Target, tRNA-specific adenosine deaminase: MNNADHNPPDPKGDPKGDPMSVAFAEARAAAARGEVPVGAAIVRDGRVVASAGNRPRGMRDPSAHAEMLAIRLACEALDDERLSGCDLYVTLEPCTMCAGAISFARIRRVYYAAHDPKGGAVDNGVRFFDQPTCHHAPEVYGGIRESEAAALLKEFFEGRR

Starting antibody Fv, numbered sequentially along each chain: VH: QVQLVQSGAEVKKPGSSVKVSCKASGYNFLFFFINWVRQAPGQGLEWMGRIYPLLDIIDYNGKFKGRVTITADKSTSTAYMELSSLRSEDTAVYYCARESDDTPGLYYWGQGTLVTVSS VL: DIVMTQTPLSLPVTPGEPASISCRSSKSLVNKNRYSSVYWYLQKPGQSPQLLIYQLSDRASGVPDRFSGSGSGTDFTLKISRVEAEDVGVYYCAQYLRRRVTFGGGTKVEIK

This is the structural model for those sequences.
């Protein structure tokens, strides 16, 4: 049976169902919780297997970034510590911590929306995937729906003035 | 089972264009890069570019920039490679190939399409 | 851009004997732990290419263990421990780096 034909819409042409739209939904949910609006989704074989939004304040855990939570959930869902055939969609460029987790998870590819000149560690900052100690580096594509992600972040911070 | 089925052989005149199709089946077409590789008679393999259909992300070999256009039709799960301003040295077999599940290695290959450029 | 240089261009072999193919990259891999390592392909007569080795030394599914890849820096090697008749064809090394695939010129393996 093809589950895609009988389940709620999944990432097939439906904005809610595509992985970056899932990540944006998580980012908006994070904003509604008072968290910096960052969302992430992890895909295996064309299906979203986990998604999460930023929760460091709510969980009282400075490592509770969207990427970290999505990775943990994906590993649980797939019963595996390795996400080798998985892609990560995230609304903001990963920081150094999350880049390290992405590497250890052996994620195949990262798509991110907004660049982060101050906190990012992929195309900015330390450029973690270019470091000698990075054993597994994903392919990376930044700028996916970048204007939308930047607007969401700007709206959040301006609304808190 | 993953399959890539290409369009049939073509004979073209210099200066014209050719568009080769690659119909994918057995997997979710949107979520894997389709690559284009050509091989002139008696020559080696030459990578032309690739497309990620979900996001229309395209990487081109700079050698072909301006002459090659790679596209995908999501509704038919078909990738296309169009080469314009054809020359006799463009005579080659053109392959599509899908990346493997875990690496960029080209694990799944189409059968190839011979394009002959002659007057 | 990267240039991949294979030697030899032609390799006549006797079945049962070992064979070795060399590939040299014009640019050194600074981070050997990236999946941008060397890949090896075999194109048998009349067929599409097939992936043999990914990420320097890992065999693709169904590839016999008589095939092994190795190397470091700019120098890479594919070895066949005991050549069989079905191993004839053209072998290509390839490097994946920064969203680009670059093939070597090929090595034709044929029975003496």
């Amino acid at each position: 049976m093809n589950n895609a034909d009988h389940n709620p819409p999944d990432p097939k042409g439906d904005p809610k169902g595509d992985p970056m739209s899932v990540a944006f939904a998580e980012a908006r949910a994070a904003a509604a919780r008072g968290e910096v609006p960052v969302g992430a989704a992890i895909v295996r074989d064309g299906r979203v297997v986990a998604s999460a939004g930023n929760r460091p304040r709510g969980m009282r855990d400075p490592s509770a970034h969207a990427e970290m939570l999505a990775i943990r959930l994906a590993c649980e869902a797939l019963d595996d510590e390795r996400l080798s055939g998985c892609d990560l969609y995230v609304t903001l460029e990963p920081c150094t911590m999350c880049a390290g987790a992405i590497s250890f998870a052996r994620i195949r590819r990262v798509y991110y929306a907004a660049h982060d000149p101050k906190g990012g560690a992929v195309d900015n900052g330390v450029r973690f995937f270019d470091q000698p100690t990075c054993h597994h580096a994903p392919e990376v594509y930044g700028g996916i729906r970048e204007s939308e992600a930047a607007a969401l972040l700007k709206e959040f911070f301006e609304g808190r003035r | 089972q993953v399959q890539l089925v290409q369009s049939g052989a073509e004979v073209k005149k210099p200066g014209s264009s050719v568009k080769v199709s690659c119909k994918a089946s057995g997997y979710n077409f949107l979520f894997f890069f389709i690559n284009w590789v050509r091989q002139a008679p008696g020559q080696g393999l030459e990578w032309m570019g690739r497309i990620y259909p979900l996001l229309d992300i395209i990487d081109y070999n700079g050698k072909f920039k301006g002459r090659v256009t790679i596209t995908a039709d999501k509704s038919t799960s078909t990738a296309y490679m169009e080469l314009s301003s054809l020359r006799s040295e463009d005579t080659a077999v053109y392959y599509c190939a899908r990346e493997s599940d875990d690496t960029p290695g080209l694990y799944y290959w189409g059968q190839g399409t011979l394009v002959t450029v002659s007057s | 851009d990267i240039v991949m240089t294979q030697t030899p261009l032609s390799l006549p072999v006797t079945p049962g004997e070992p064979a070795s193919i060399s590939c040299r990259s014009s640019k050194s891999l600074v981070n050997k732990n990236r999946y941008s390592s060397v890949y090896w392909y075999l194109q048998k007569p009349g067929q599409s290419p097939q992936l043999l080795i990914y990420q320097l030394s890992d065999r693709a599914s169904g590839v016999p263990d008589r095939f092994s890849g190795s190397g470091s820096g700019t120098d890479f090697t594919l070895k066949i421990s005991r050549v069989e008749a079905e191993d004839v064809g053209v072998y290509y090394c390839a490097q994946y780096l920064r969203r680009r695939v670059t093939f070597g010129g090929g090595t034709k393996v044929e029975i003496k």

All structures and binding outcomes here were computed, and none was measured.

## Mutant 1

The model suggested that heavy p.Leu55Tyr raised affinity for the target. In CDR-H2, the leucine had rested against target Tyr111 and Ile144. Tyrosine kept that packing, reached target Asp18 and Tyr89, and hydrogen-bonded to Asp18. A larger ring with a polar tip probably suited this hydrophobic patch with its acidic edge. The pose shifted, and heavy Leu54 left target Pro19. This became the working design.

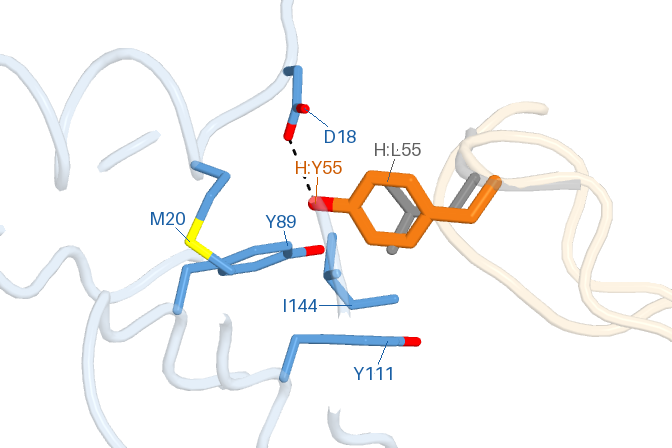
Heavy p.Leu55Tyr among target Asp18, Tyr89, Tyr111 and Ile144, with the old side chain gray, the new one orange and target residues blue. Each close-up shows one of several predicted models, with close polar atoms joined by dashes; a bond that most other predictions lack is treated as absent in the text.

## Mutant 2

Model output for heavy p.Glu99Asp/p.Asp101Glu with light p.Tyr35Phe showed severely impaired binding. In CDR-H3, heavy Glu99 had formed salt bridges with target Arg108 and Arg109; the shorter aspartate reached only Arg109. Heavy Glu101 made little contact, and light Phe35 still lay against target His135 and His136. Light Arg99 also lost its hydrogen bond to the backbone of target Val140. The shortened acid was a plausible cause, though it was not tested alone. The changes were dropped.

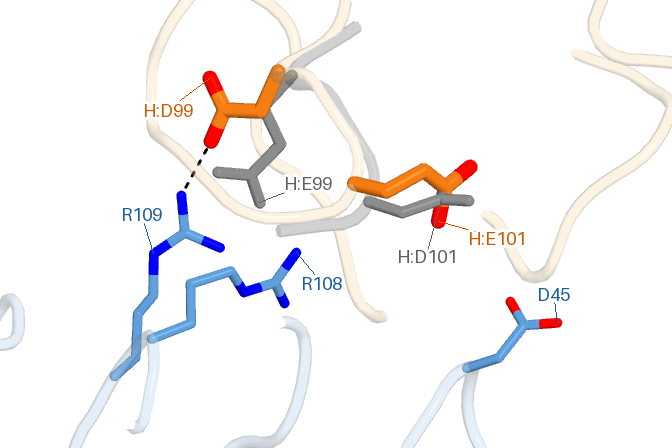
Heavy p.Glu99Asp/p.Asp101Glu near target Asp45, Arg108 and Arg109.

## Mutant 3

Put simply, heavy p.Arg50His/p.Tyr52Val with light p.Arg34Asn was predicted to make the binder stick far less tightly. Heavy Arg50 had paired with target Glu139 and hydrogen-bonded to Tyr141, while heavy Tyr52 had hydrogen-bonded to target Tyr89 and Tyr111. Light Arg34 had been peripheral. Histidine is shorter than arginine and mostly uncharged, so it may have broken the salt bridge, but no reliable pose emerged to check this. The mutant was discarded.

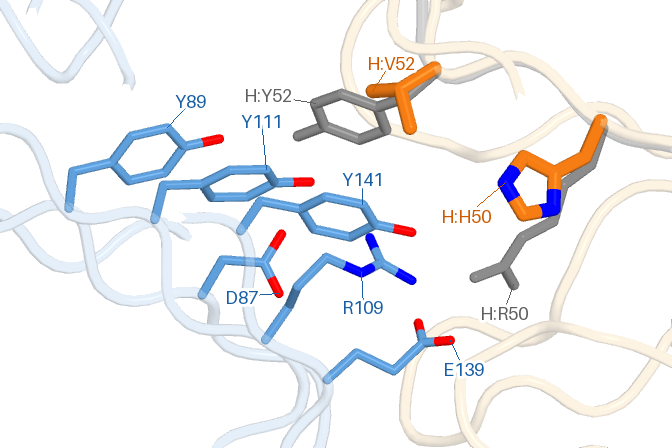
Heavy p.Arg50His/p.Tyr52Val laid onto the earlier pose, near target Tyr89, Tyr111, Glu139 and Tyr141.

## Mutant 4

Carrying heavy p.Phe32His, the binder was predicted to bind much like the working design. This CDR-H1 position traded packing against target Arg108 for contact with Asp45. Heavy Asp101 and Asp102 gained salt bridges to target Arg108 and Arg44, respectively, while heavy Phe31 lost contact with target Val43 and its backbone hydrogen bond to Arg108. Gains and losses apparently cancelled, and phenylalanine stayed.

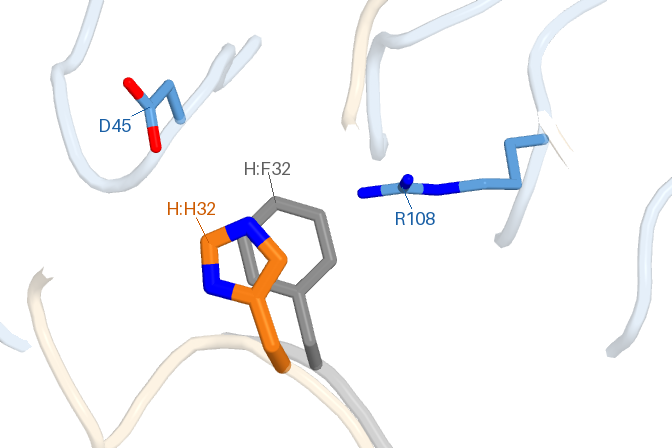
Heavy p.Phe32His beside target Asp45 and Arg108.

## Mutant 5

The light p.Lys32Gly mutant looked like a wash in the predictions. The CDR-L1 lysine had only grazed target Asp130, Pro132 and Cys134, so its side chain probably contributed little. Glycine made a backbone-to-backbone hydrogen bond with target Cys134, without evident benefit, and was not kept.

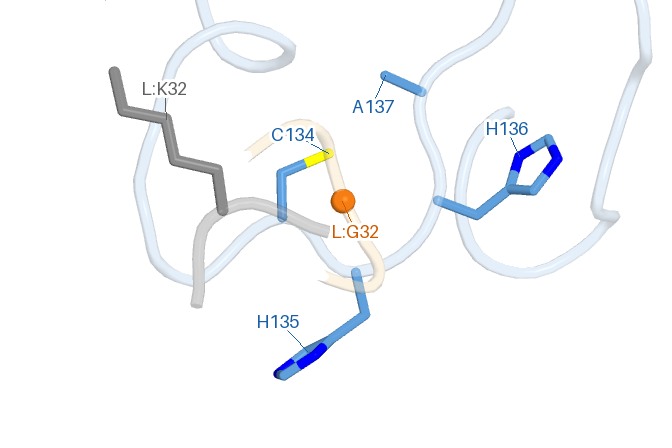
Light p.Lys32Gly near target Cys134 and His135, with the old binder laid onto the new pose.

## Mutant 6

The model suggested that heavy p.Phe31Leu left affinity far lower than before. Leucine still touched target Pro19 and Gly46, but lost Val43 and the backbone hydrogen bond to Arg108. Heavy Phe32 also came away from target Arg108. Mutant 4 had tolerated similar losses, so they did not fully explain the drop; the broad, flat ring may simply have filled this site better. Phenylalanine was retained.

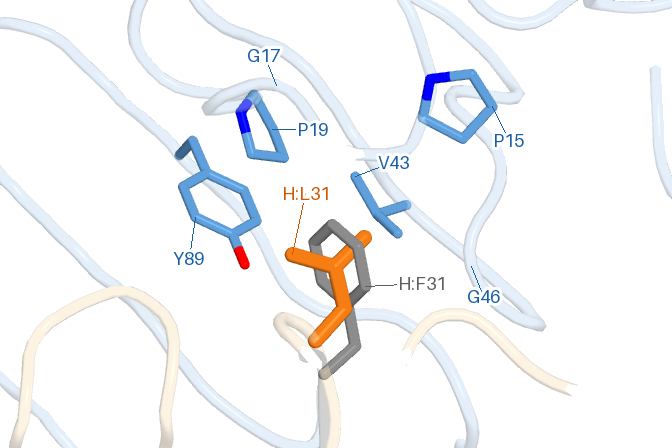
Heavy p.Phe31Leu among target Pro19, Val43 and Gly46.

## Mutant 7

For heavy p.Phe31Tyr with light p.Asn33Tyr/p.Arg99Ile, the model reported greatly impaired binding. The complex could not be placed with confidence. The added hydroxyl may have crowded the site of heavy Phe31, and isoleucine could not supply the side-chain hydrogen bond from light Arg99, in CDR-L3, to the backbone of target Val140. Light Asn33 had made only glancing contact. The effects could not be separated, and none of the changes was kept.

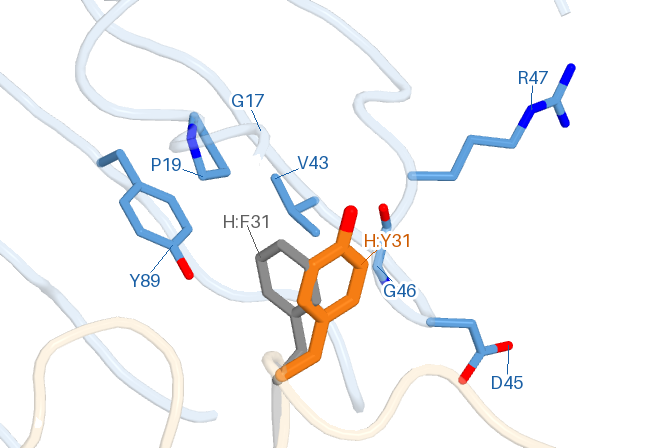
Heavy p.Phe31Tyr laid onto the earlier pose, near target Pro19, Val43 and Gly46.

## Mutant 8

Heavy p.Phe32Glu/p.Tyr52Trp with light p.Asn33Arg was expected to loosen the binder's hold considerably. Glutamate replaced a ring that had leaned on target Arg108, tryptophan added bulk beside target Tyr89 and Tyr111, and arginine put a charge near target Cys134 and Ala137. Without a trustworthy pose, the cause stayed unresolved. The working design stood.

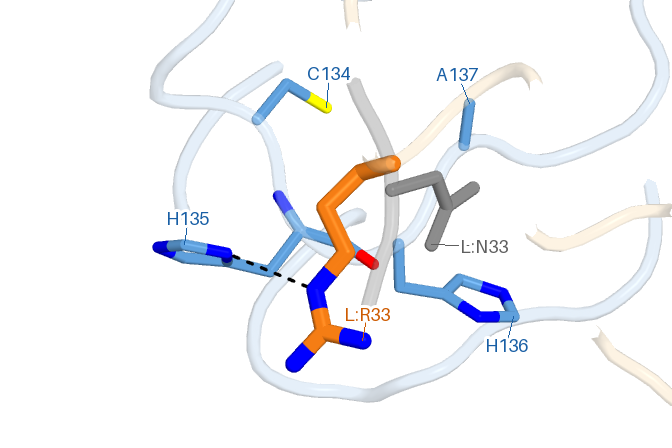
Light p.Asn33Arg near target Cys134, His135, His136 and Ala137.

## Mutant 9

With heavy p.Leu54Trp/p.Tyr55Ile and light p.Arg34Gly, the binder was predicted to bind far worse than the working design. Isoleucine gave up the ring and hydroxyl that had reached target Asp18, and tryptophan may have been too large where heavy Leu54 met target Tyr89. Light Arg34 had only brushed target His135. No dependable pose was available to test these explanations, and the mutant was set aside.

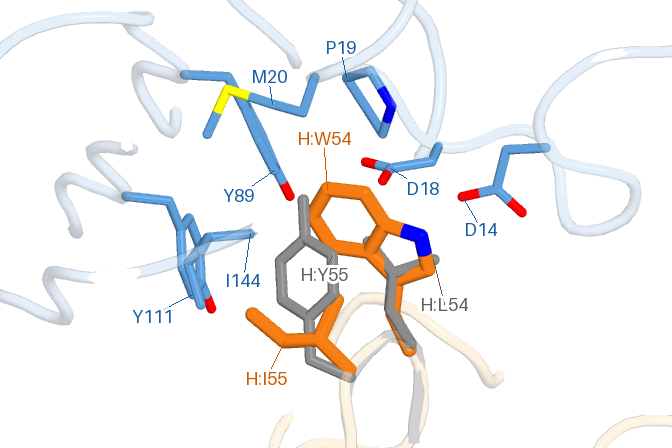
Heavy p.Leu54Trp/p.Tyr55Ile laid onto the earlier pose, near target Asp18, Tyr89 and Tyr111.

## Mutant 10

The heavy p.Phe33Tyr/p.Leu54His/p.Asp102Asn mutant looked like a large step backward in the model. Heavy Phe33 had sat against target Arg109 and Tyr141, heavy Leu54 against target Tyr89, and heavy Asp102 against target Ser84. Putting polar groups into the hydrophobic contacts may have been costly, but the binder's placement was too uncertain to tell. Nothing was carried forward.

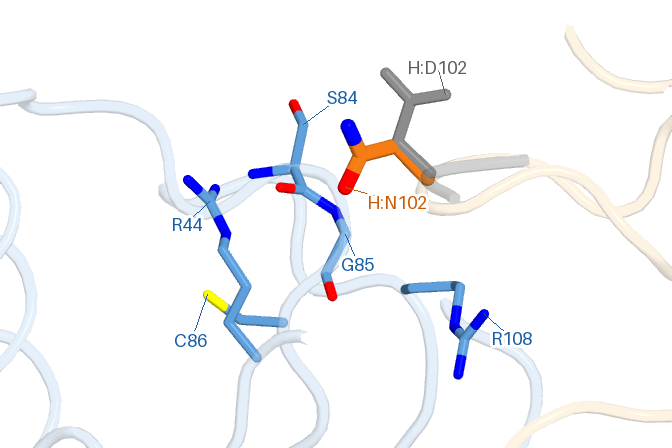
Heavy p.Asp102Asn laid onto the earlier pose, near target Arg44, Ser84 and Arg108.

## Mutant 11

The model suggested that heavy p.Phe33Ser/p.Asp102Gly with light p.Tyr35Asp lowered affinity. Heavy Ser33 made no lasting contact, and heavy Gly102 hardly any. The pose shifted, and heavy Tyr52 gave up its hydrogen bonds to target Tyr89 and Tyr111 to meet Arg109, Glu139 and Tyr141. Light Asp35 gained a salt bridge to target Arg106, which perhaps could not offset the missing phenylalanine ring. The changes were rejected.

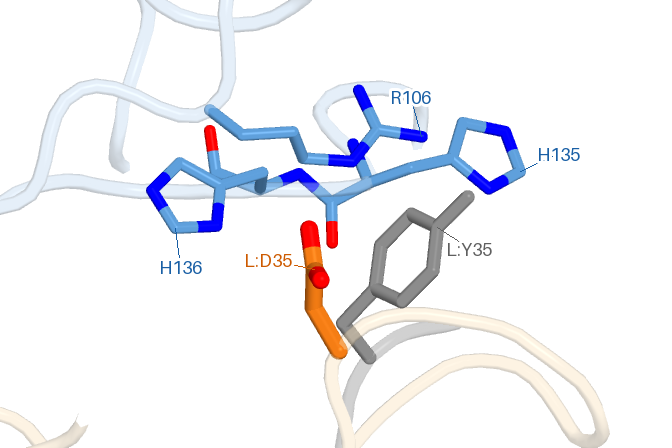
Light p.Tyr35Asp beside target Arg106, His135 and His136.

## Mutant 12

Model output for heavy p.Leu30Asp/p.Tyr55His with light p.Asn31Asp indicated impaired binding. Heavy His55 kept the packing against target Tyr89, Tyr111 and Ile144 but no longer reached Asp18. Neither new aspartate engaged the target, and the residues they replaced had done little. The result fitted a role for the Asp18 contact, although the added negative charge could also have mattered. The working design was unchanged.

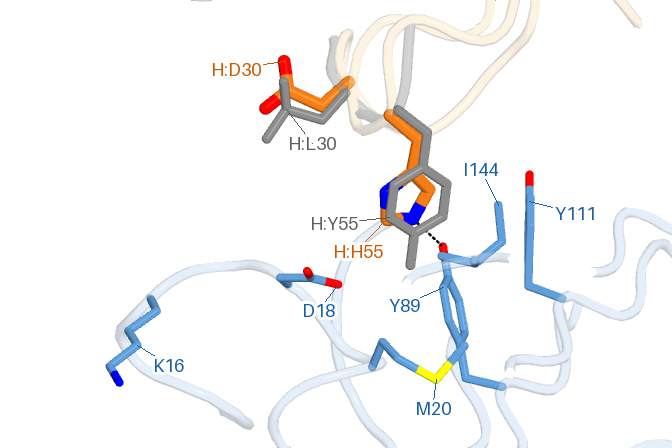
Heavy p.Leu30Asp/p.Tyr55His with target Asp18, Tyr89, Tyr111 and Ile144.

## Mutant 13

In short, heavy p.Asp101Gly was predicted to leave the binder sticking about as before. Glycine removed a negative charge near target Asp45 and hydrogen-bonded to Arg108 through its backbone. Heavy Phe31 and Phe32 lost their own contacts with target Arg108, which may have offset that relief. Aspartate stayed.

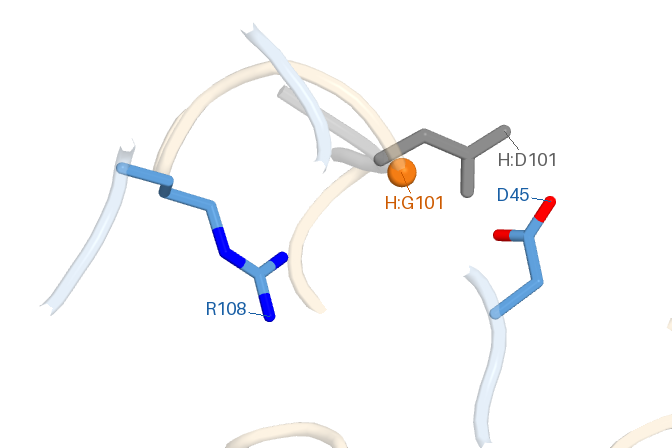
Heavy p.Asp101Gly near target Asp45 and Arg108.

## Mutant 14

Carrying heavy p.Tyr52Ile/p.Pro104Arg and light p.Asn31Leu, the binder was predicted to bind better than the working design. In CDR-H3, heavy Pro104 had made no stable contact, whereas arginine hydrogen-bonded to the backbone of target Ala137 and lay against Glu139. Heavy Ile52 surrendered the hydrogen bonds to target Tyr89 and Tyr111, heavy Leu54 regained target Pro19, and light Leu31 stayed clear of the target. A long cation beside an acid was an attractive explanation, but no mutant isolated it. All three changes entered the working design.

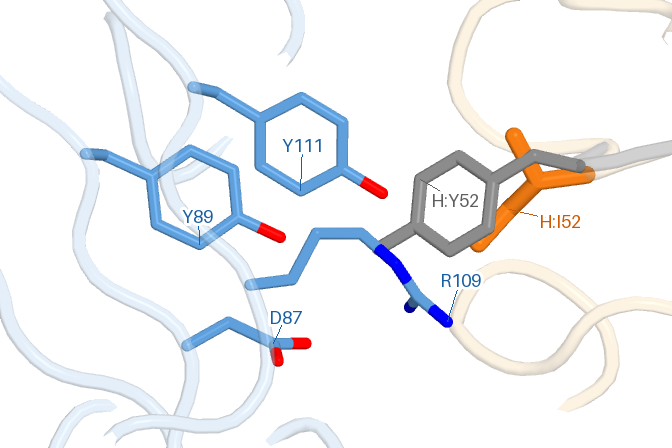
Heavy p.Tyr52Ile near target Tyr89, Arg109 and Tyr111.

## Mutant 15

The light p.Asn33Asp mutant appeared to make little difference to predicted binding. Neither residue held any contact with the target, so the new charge presumably had nothing to pair with. The change was not adopted.

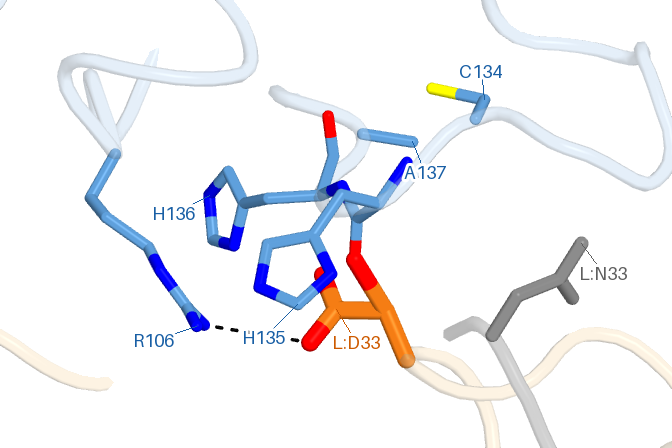
Light p.Asn33Asp near target Arg106, Cys134 and His135, with the old binder laid onto the new pose.

## Mutant 16

The model suggested that heavy p.Ile57Leu left affinity about where it was. This CDR-H2 position kept its contact with target Tyr141 and added Tyr111, but the pose shifted and light Tyr35 lost its hydrogen bond and packing with target Arg106. Either aliphatic side chain seemed adequate, and isoleucine remained.

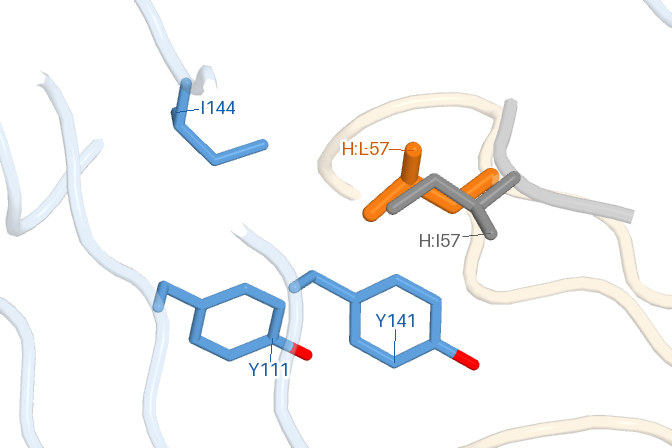
Heavy p.Ile57Leu beside target Tyr111, Tyr141 and Ile144.

## What the predictions favored

The best design was mutant 14, carrying heavy p.Tyr52Ile/p.Leu55Tyr/p.Pro104Arg and light p.Asn31Leu. It was predicted to bind far better than the starting Fv, with a confidently modelled interface.

Final sequence: VH: QVQLVQSGAEVKKPGSSVKVSCKASGYNFLFFFINWVRQAPGQGLEWMGRIIPLYDIIDYNGKFKGRVTITADKSTSTAYMELSSLRSEDTAVYYCARESDDTRGLYYWGQGTLVTVSS VL: DIVMTQTPLSLPVTPGEPASISCRSSKSLVLKNRYSSVYWYLQKPGQSPQLLIYQLSDRASGVPDRFSGSGSGTDFTLKISRVEAEDVGVYYCAQYLRRRVTFGGGTKVEIK

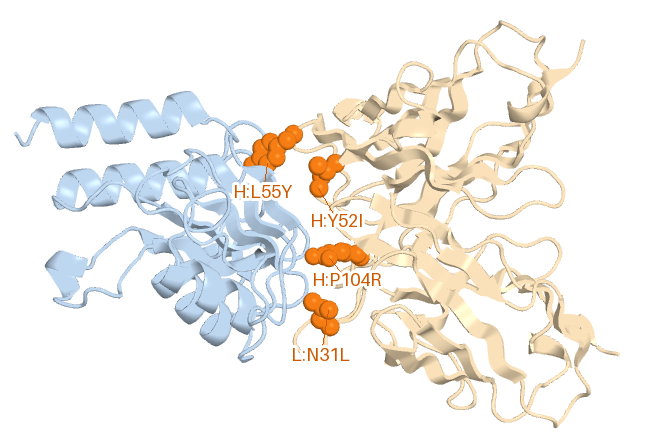
The final complex, with the target pale blue, the binder pale orange and side chains that differ from the start as orange spheres.

The predictions favored hydrophobic cover for the target's strands and neighboring loops. The clearest preferences, each from a single change, were tyrosine over leucine at heavy 55, spanning target Asp18, Tyr89, Tyr111 and Ile144, and phenylalanine over leucine at heavy 31, against target Pro19, Val43 and Gly46. Heavy Phe33, Leu54 and an aliphatic residue at heavy 57 completed this surface.

Long polar side chains appeared to suit the charged residues and exposed backbone alongside. Heavy Glu99 bridged target Arg108 and Arg109, heavy Arg50 and Arg104 met target Glu139, and light Arg99 and Tyr35 reached the backbone of target Val140 and the side chain of Arg106, respectively. These positions were changed only in combinations, so their individual worth remained uncertain.

Heavy 32 and 101 and light 32 and 33 each tolerated a substitution without gain, and the hydrogen bonds of heavy Tyr52 were dispensable in the final combination. The predictions argued against shrinking the rings at heavy 31 and 55 and, more tentatively, against replacing heavy Phe33 or Leu54 with more polar residues or shortening heavy Arg50, heavy Glu99 or light Arg99.